# Nanobody variants against shikimate dehydrogenase

The target was shikimate dehydrogenase from Enterobacteriaceae.

Target sequence: MVSGFTQVVAVIGHPITQVKSPENFNRYFAGQGQDSVMIPVDIVPEAVADYLNALRGWQNMSGVLVTVPHKQRVASLVDELTPRARHLNAVNVVRKLPDGRLQGDMLDGVGFLLAAKMRGFQACGKKSAAVRLRRA

Starting nanobody, numbered sequentially along the chain: QVQLVETGGGLVQAGGSLRLSCAASGNSSGRVEDGWFRQAPGKQRELVAAISRSGTTHYADSVKGRFTISRDNTKGSVYLQMNSLKPEDTAVYYCAAITIDDRDDYHFYWGRGTQVTVSS

The two are predicted to dock like this:
């Protein structure tokens, strides 16, 4: 059950009703006994900047997946981009850095690493580049 | 949809080695990550190793330096080389894959698992 202890991940898009990642990730979280939930977030393009500003301080929201049509807009609004996201001018994931800044990335393998790291979903400072692809 | 089948499990003495293989069949388009999980009796399933389409790897701390994940991009097969095995590595090992479809949805696929038993 969702509680005040639950870590939240969002998938943001517009519209969002067709997206099935919440069901797939929530099945995964339940199977792992992980106290996390993915929520679908239908957000219009004009509100994305305000959402990202709130995300910087959102303590129990550990990560955000980004789908159509927000990938390019989010890339322009985060605090830094990985080289791949910068080259593509688009992101499919936003991570929170330890200092609260946002990093955008275009991951080619975000699922297992994201799922494994939901409790500590951050771009690890010196050690965690898992959301930058390494948590080892 | 993707079907995954693990092979290579078995009984081995501590200090020994095993190589697990995962064969994938079906439509692999959009496949972006492959991995190995394990589940010991009474424990939660844990990620052991993962490899992205671009070849970026990740390992659990407990296996780093001893296990190596690799992929044959031609066959779509994924491997886990397990060296210096310990009794603590005893578990059912599951191959897993993730695809992103044309609607940006993530889909998780799992194999049936293969038993690895490390005797002391």
């Amino acid at each position: 059950m969702v509680s005040g202890f639950t870590q939240v991940v969002a998938v943001i898009g517009h519209p969002i009703t067709q997206v099935k990642s919440p069901e797939n990730f929530n099945r995964y979280f339940a199977g792992q006994g992980q106290d996390s939930v993915m929520i679908p977030v239908d957000i219009v393009p004009e509100a994305v900047a305000d959402y990202l500003n709130a995300l910087r301080g959102w303590q129990n929201m550990s990560g955000v997946l980004v789908t159509v049509p927000h990938k390019q807009r989010v890339a322009s609004l985060v605090d830094e981009l990985t080289p791949r996201a910068r080259h593509l001018n688009a992101v499919n994931v936003v991570r929170k850095l330890p200092d609260g800044r946002l990093q955008g990335d275009m991951l080619d393998g975000v699922g297992f690493l994201l799922a494994a790291k939901m409790r500590g979903f951050q771009a690890c400072g010196k050690k965690s580049a898992a959301v930058r692809l390494r948590r080892a | 949809q993707v079907q995954l089948v693990e092979t290579g499990g078995g009984l081995v003495q501590a200090g020994g080695s095993l190589r697990l293989s995962c064969a994938a069949s079906g439509n692999s388009s959009g496949r972006v990550e492959d991995g190995w999980f394990r589940q010991a009796p009474g424990k939660q399933r844990e990620l052991v190793a993962a490899i992205s389409r671009s070849g970026t790897t990740h390992y659990a701390d407990s296996v780093k330096g001893r296990f190596t994940i690799s992929r044959d991009n031609t066959k779509g097969s994924v491997y886990l080389q397990m060296n210096s095995l310990k009794p603590e590595d005893t578990a059912v090992y599951y191959c897993a894959a993730i695809t992103i479809d044309d609607r940006d949805d993530y889909h998780f696929y799992w194999g049936r698992g293969t038993q690895v038993t490390v005797s002391s």

All structures and binding effects described here were computed rather than measured.

## 1. I98V

Introduced into the binder, I98V left predicted affinity about the same. In CDR3, I98 had made no persistent contact, whereas valine met target F112 and L113 in a shifted pose. Binder Y106 lost target V110, so gains and losses may have cancelled. The starting design remained the current lead.

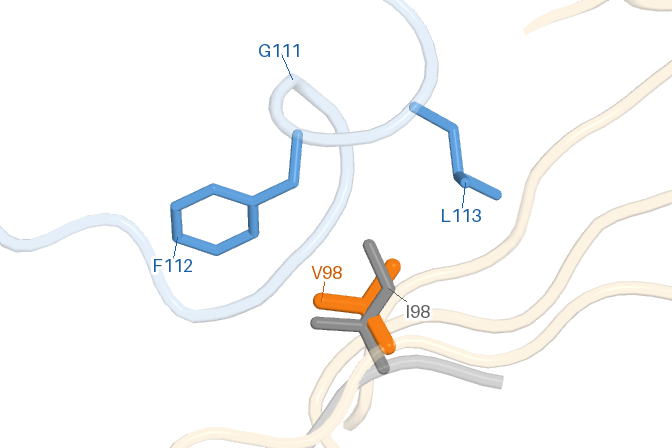
I98V near target G111, F112 and L113, with the old side chain gray, the new one orange and target residues blue. Each close-up shows one of several predicted models, with close polar atoms joined by dashes; the text follows the consensus of the predictions, so the two can differ.

## 2. I100R + D105N + H107Y

When I100R + D105N + H107Y was introduced into CDR3, the modelled complex was tighter. Arginine grazed target L107 and D108, where isoleucine had made no lasting contact. N105 still lay against target V19 and K20, keeping the aspartate's hydrogen bond to the K20 backbone but not to S21, which binder D104 now bonded. Y107 rested against target K20, whereas histidine had only brushed N24. No single change could be credited, and all three were carried forward.

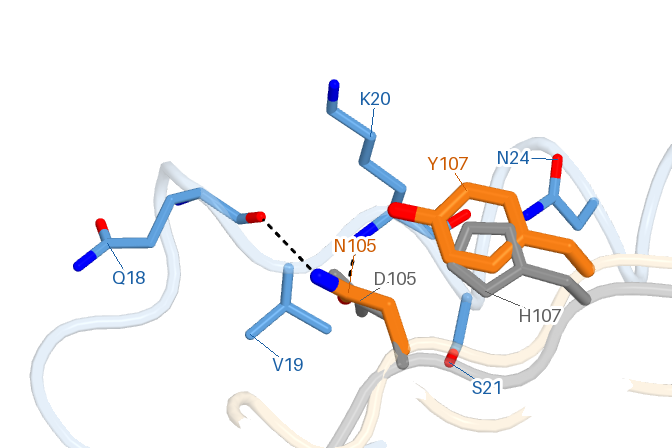
D105N and H107Y beside target Q18, V19, K20, S21 and N24.

## 3. H58F

The H58F variant was predicted to bind more tightly than the current lead and replaced it. In CDR2, histidine had contacted target L113, and phenylalanine reached A116 as well. Binder E33 and T56 also settled against L113. The nonpolar ring probably suited this hydrophobic helix surface better.

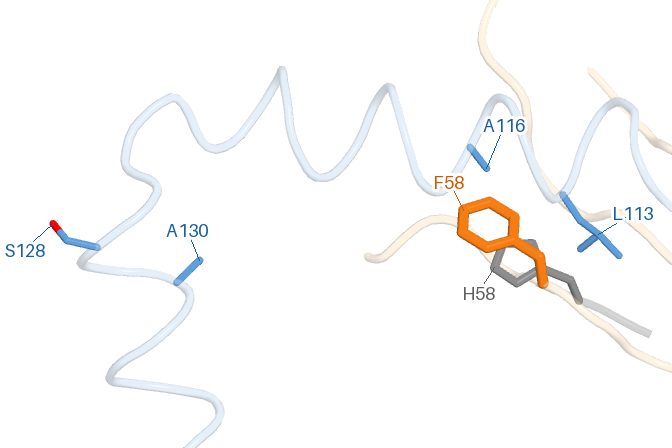
H58F with target L113, A116, S128 and A130.

## 4. E33R + T57I + R103N

For predicted binding, E33R + T57I + R103N was detrimental, and the variant was discarded. In CDR1, E33 had hydrogen-bonded to the backbone of target G111, F112 and L113, but arginine merely lay against G111 and the pose shifted. Binder positions 57 and 103 had little contact before or after. Losing the glutamate's bonds was a plausible cause, although the changes were not separated.

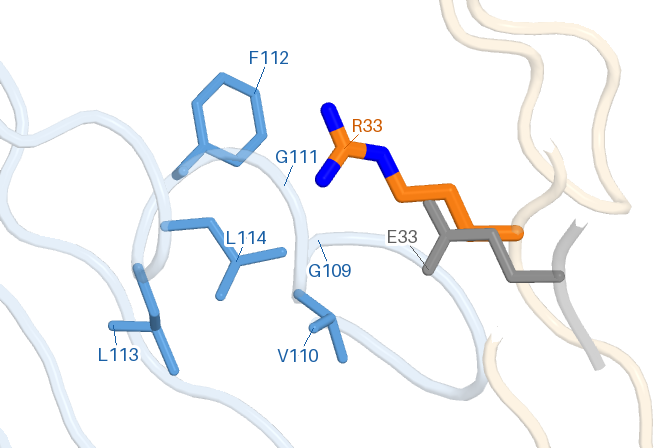
E33R beside target residues G109 through L114.

## 5. Y106F

The Y106F variant lost much of its predicted affinity and was dropped. This CDR3 residue kept its backbone hydrogen bonds to target S21 and N24 and its contacts with F25 and V110, and added L65. Elsewhere, binder E33 and T56 lost some packing. The tyrosine hydroxyl appeared to matter, but the contacts did not explain why.

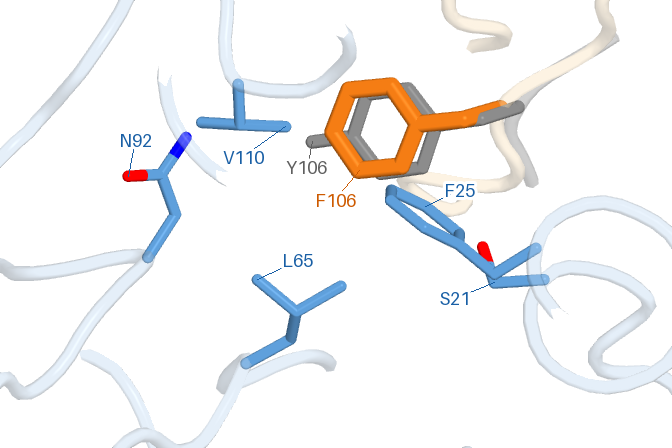
Y106F among target S21, F25, L65, N92 and V110.

## 6. V32N

With V32N in CDR1, predicted affinity was conserved. Valine had rested against target D108, while asparagine hydrogen-bonded to the V110 backbone instead, apparently an even exchange. The current lead kept valine.

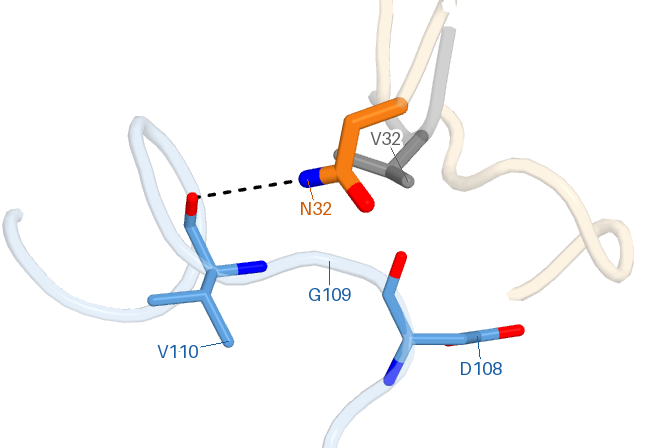
V32N beside target D108, G109 and V110.

## 7. E33G

When E33G was introduced, the modelled complex was far weaker, and E33 was retained. Glycine only grazed target G109, forfeiting the hydrogen bonds to the G111–L113 backbone, and the pose shifted. That stretch leads into a helix, where exposed backbone NH groups typically welcome a carboxylate. Neither glycine nor the earlier arginine could supply one.

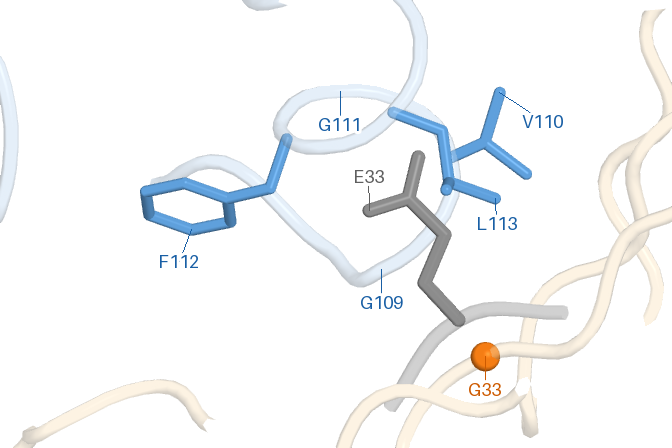
E33G beside target residues G109 through L113.

## 8. S54Y

The S54Y variant was predicted to bind less tightly than the current lead and was not kept. In CDR2, the serine backbone had hydrogen-bonded to target D108, whereas tyrosine simply leaned on that residue. Binder T56 also lost target L113. A bulky ring may have fitted poorly beside this charged surface.

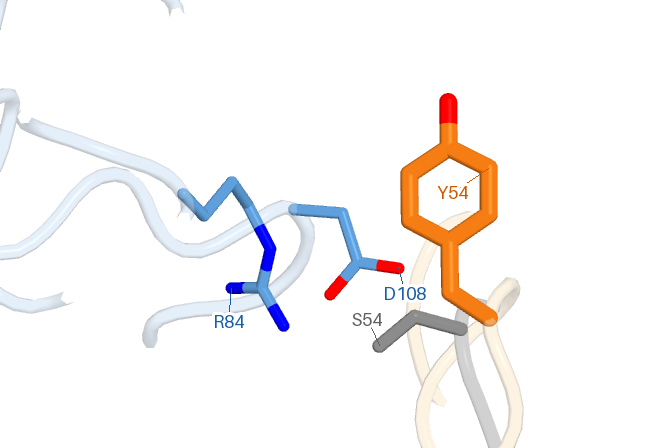
S54Y near target R84 and D108.

## 9. S54R + Y107G + F108L

For predicted binding, S54R + Y107G + F108L was strongly detrimental, and the current lead stood. R54 replaced the serine's backbone bond with a salt bridge to target D108, but approached the like-charged target R84. Binder position 107 had only light contact before and after. F108 had nestled among target N24, F25, Y28 and F112, while leucine only skimmed N24 and Y28. Repulsion and lost aromatic packing could both have contributed.

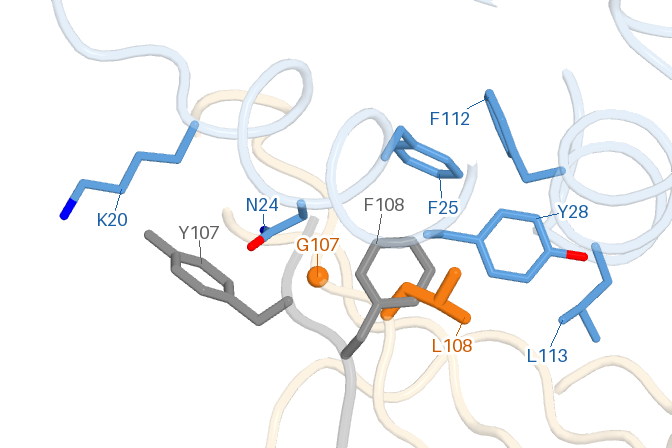
F108L and Y107G with target K20, N24, F25, Y28, F112 and L113.

## 10. I98V

Introduced into the current lead, I98V improved predicted affinity and was carried forward. Both isoleucine and valine contacted target G111 and F112. Binder V32 and Y106 gained contact with target G109, while E33 lost some packing and S54 lost its bond to target D108. These contacts did not clearly explain the gain. Because I98V had been neutral in variant 1, its effect evidently depended on the intervening changes.

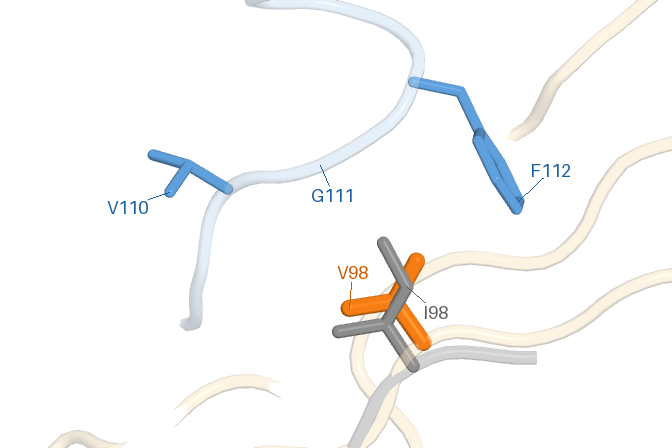
I98V beside target V110, G111 and F112.

## 11. G35F

The G35F variant lost considerable predicted affinity and was set aside. This CDR1 glycine had scarcely met target F112, whereas phenylalanine pressed against G111 and L114. The pose shifted, and binder E33 exchanged its bonds to the target F112 and L113 backbone for one to V110. The added bulk probably displaced the glutamate.

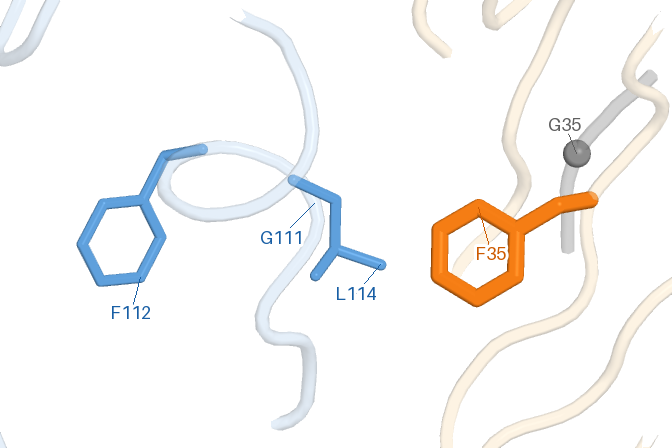
G35F with target G111, F112 and L114.

## 12. S54N + A97N + Y106W

With S54N + A97N + Y106W, predicted affinity was severely compromised, and the current lead was unchanged. N54 lost the serine's faint contacts with target R84 and D108, and N97, like alanine, only brushed target F112. W106 preserved the backbone bonds to target S21 and N24 but contacted D108 in place of G109. Binder R100 traded its bond to the D108 backbone for a salt bridge. The larger ring may have disturbed this loop, but its effect was not isolated.

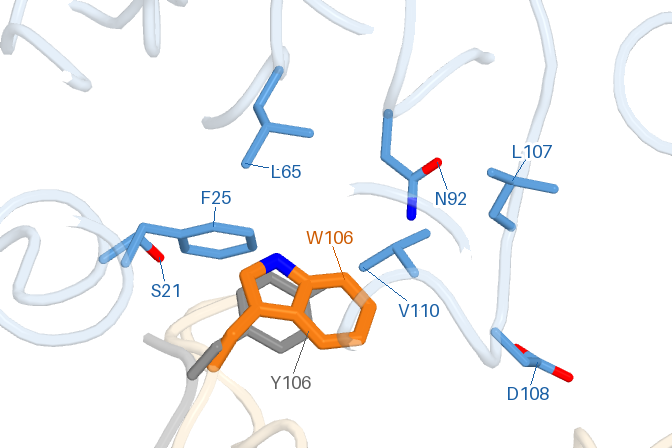
Y106W among target S21, F25, L65, N92, L107, D108 and V110.

## 13. F108L

When F108L was introduced alone, predicted binding was far weaker, and phenylalanine was kept. The variant could not be placed reliably on the target, so its contacts were unknown. Leucine presumably could not replace a flat ring among target N24, F25, Y28 and F112, consistent with variant 9.

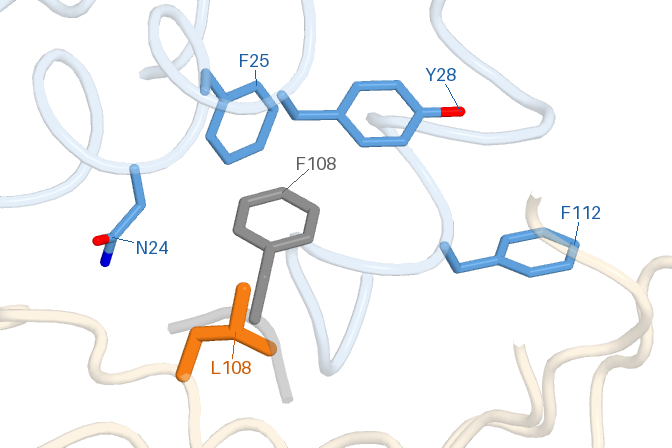
F108L with target N24, F25, Y28 and F112.

## 14. D34W + D104G + Y107H

The D34W + D104G + Y107H variant was predicted to bind far less tightly than the current lead and was discarded. No dependable binding geometry emerged. Binder D34 and Y107 had touched the target only lightly, but D104 had hydrogen-bonded to target S21 and T67 and formed a salt bridge with K71. Either removing that carboxylate or adding bulk beside binder E33 could have been responsible.

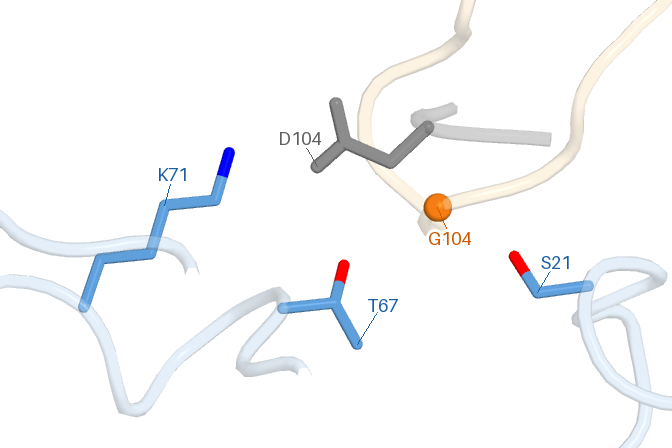
D104G near target S21, T67 and K71.

## 15. A97V

For predicted binding, A97V was detrimental, and alanine was retained. Both residues made only marginal contact with target F112 from the base of CDR3, so the contacts did not explain the loss.

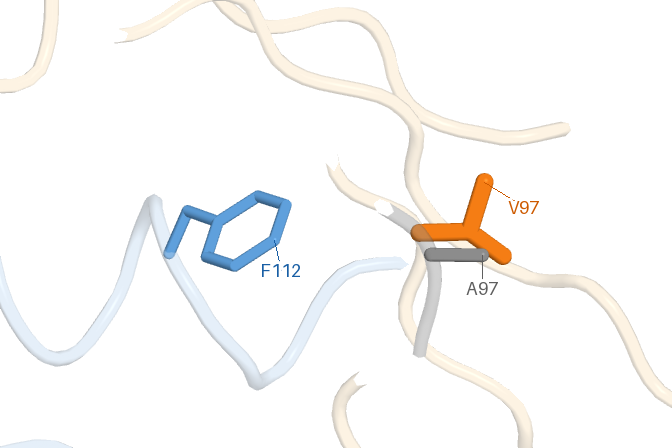
A97V beside target F112.

## Final design and target preferences

The best design was variant 10, carrying H58F + I98V + I100R + D105N + H107Y. It was predicted to bind far better than the starting nanobody, with a confidently modelled interface.

Final sequence: QVQLVETGGGLVQAGGSLRLSCAASGNSSGRVEDGWFRQAPGKQRELVAAISRSGTTFYADSVKGRFTISRDNTKGSVYLQMNSLKPEDTAVYYCAAVTRDDRDNYYFYWGRGTQVTVSS

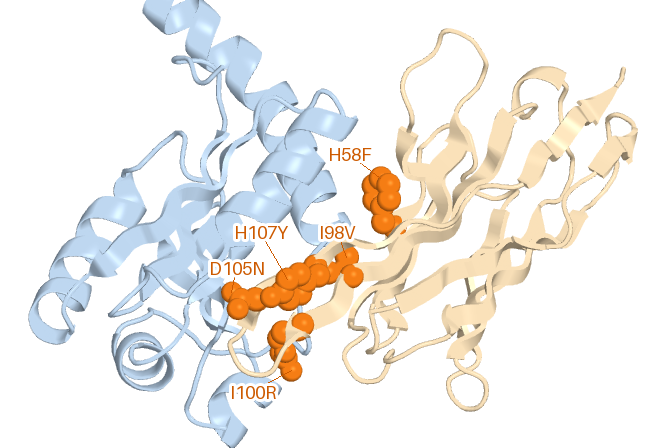
The final complex, with the target pale blue, the binder pale orange and side chains that differ from the start as orange spheres.

The predictions favored a glutamate at binder position 33, bonded to the target F112–L113 backbone, and aromatic residues in CDR3: tyrosine at 106 against target F25 and V110, and phenylalanine at 108 against F25, Y28 and F112. They also favored phenylalanine at binder position 58 over target L113 and A116 and, in the later background, valine at 98. Binder R100, N105 and Y107 were supported only as a group, and the value of D104, paired with target K71, was inferred from its contacts and a combined variant. Binder position 32 accepted valine or asparagine.

The predictions disfavored removing the E33 carboxylate, the Y106 hydroxyl or the F108 ring, and enlarging the small binder residues G35, S54 and A97. New contacts were of little use when they came at the expense of the E33 hydrogen bonds.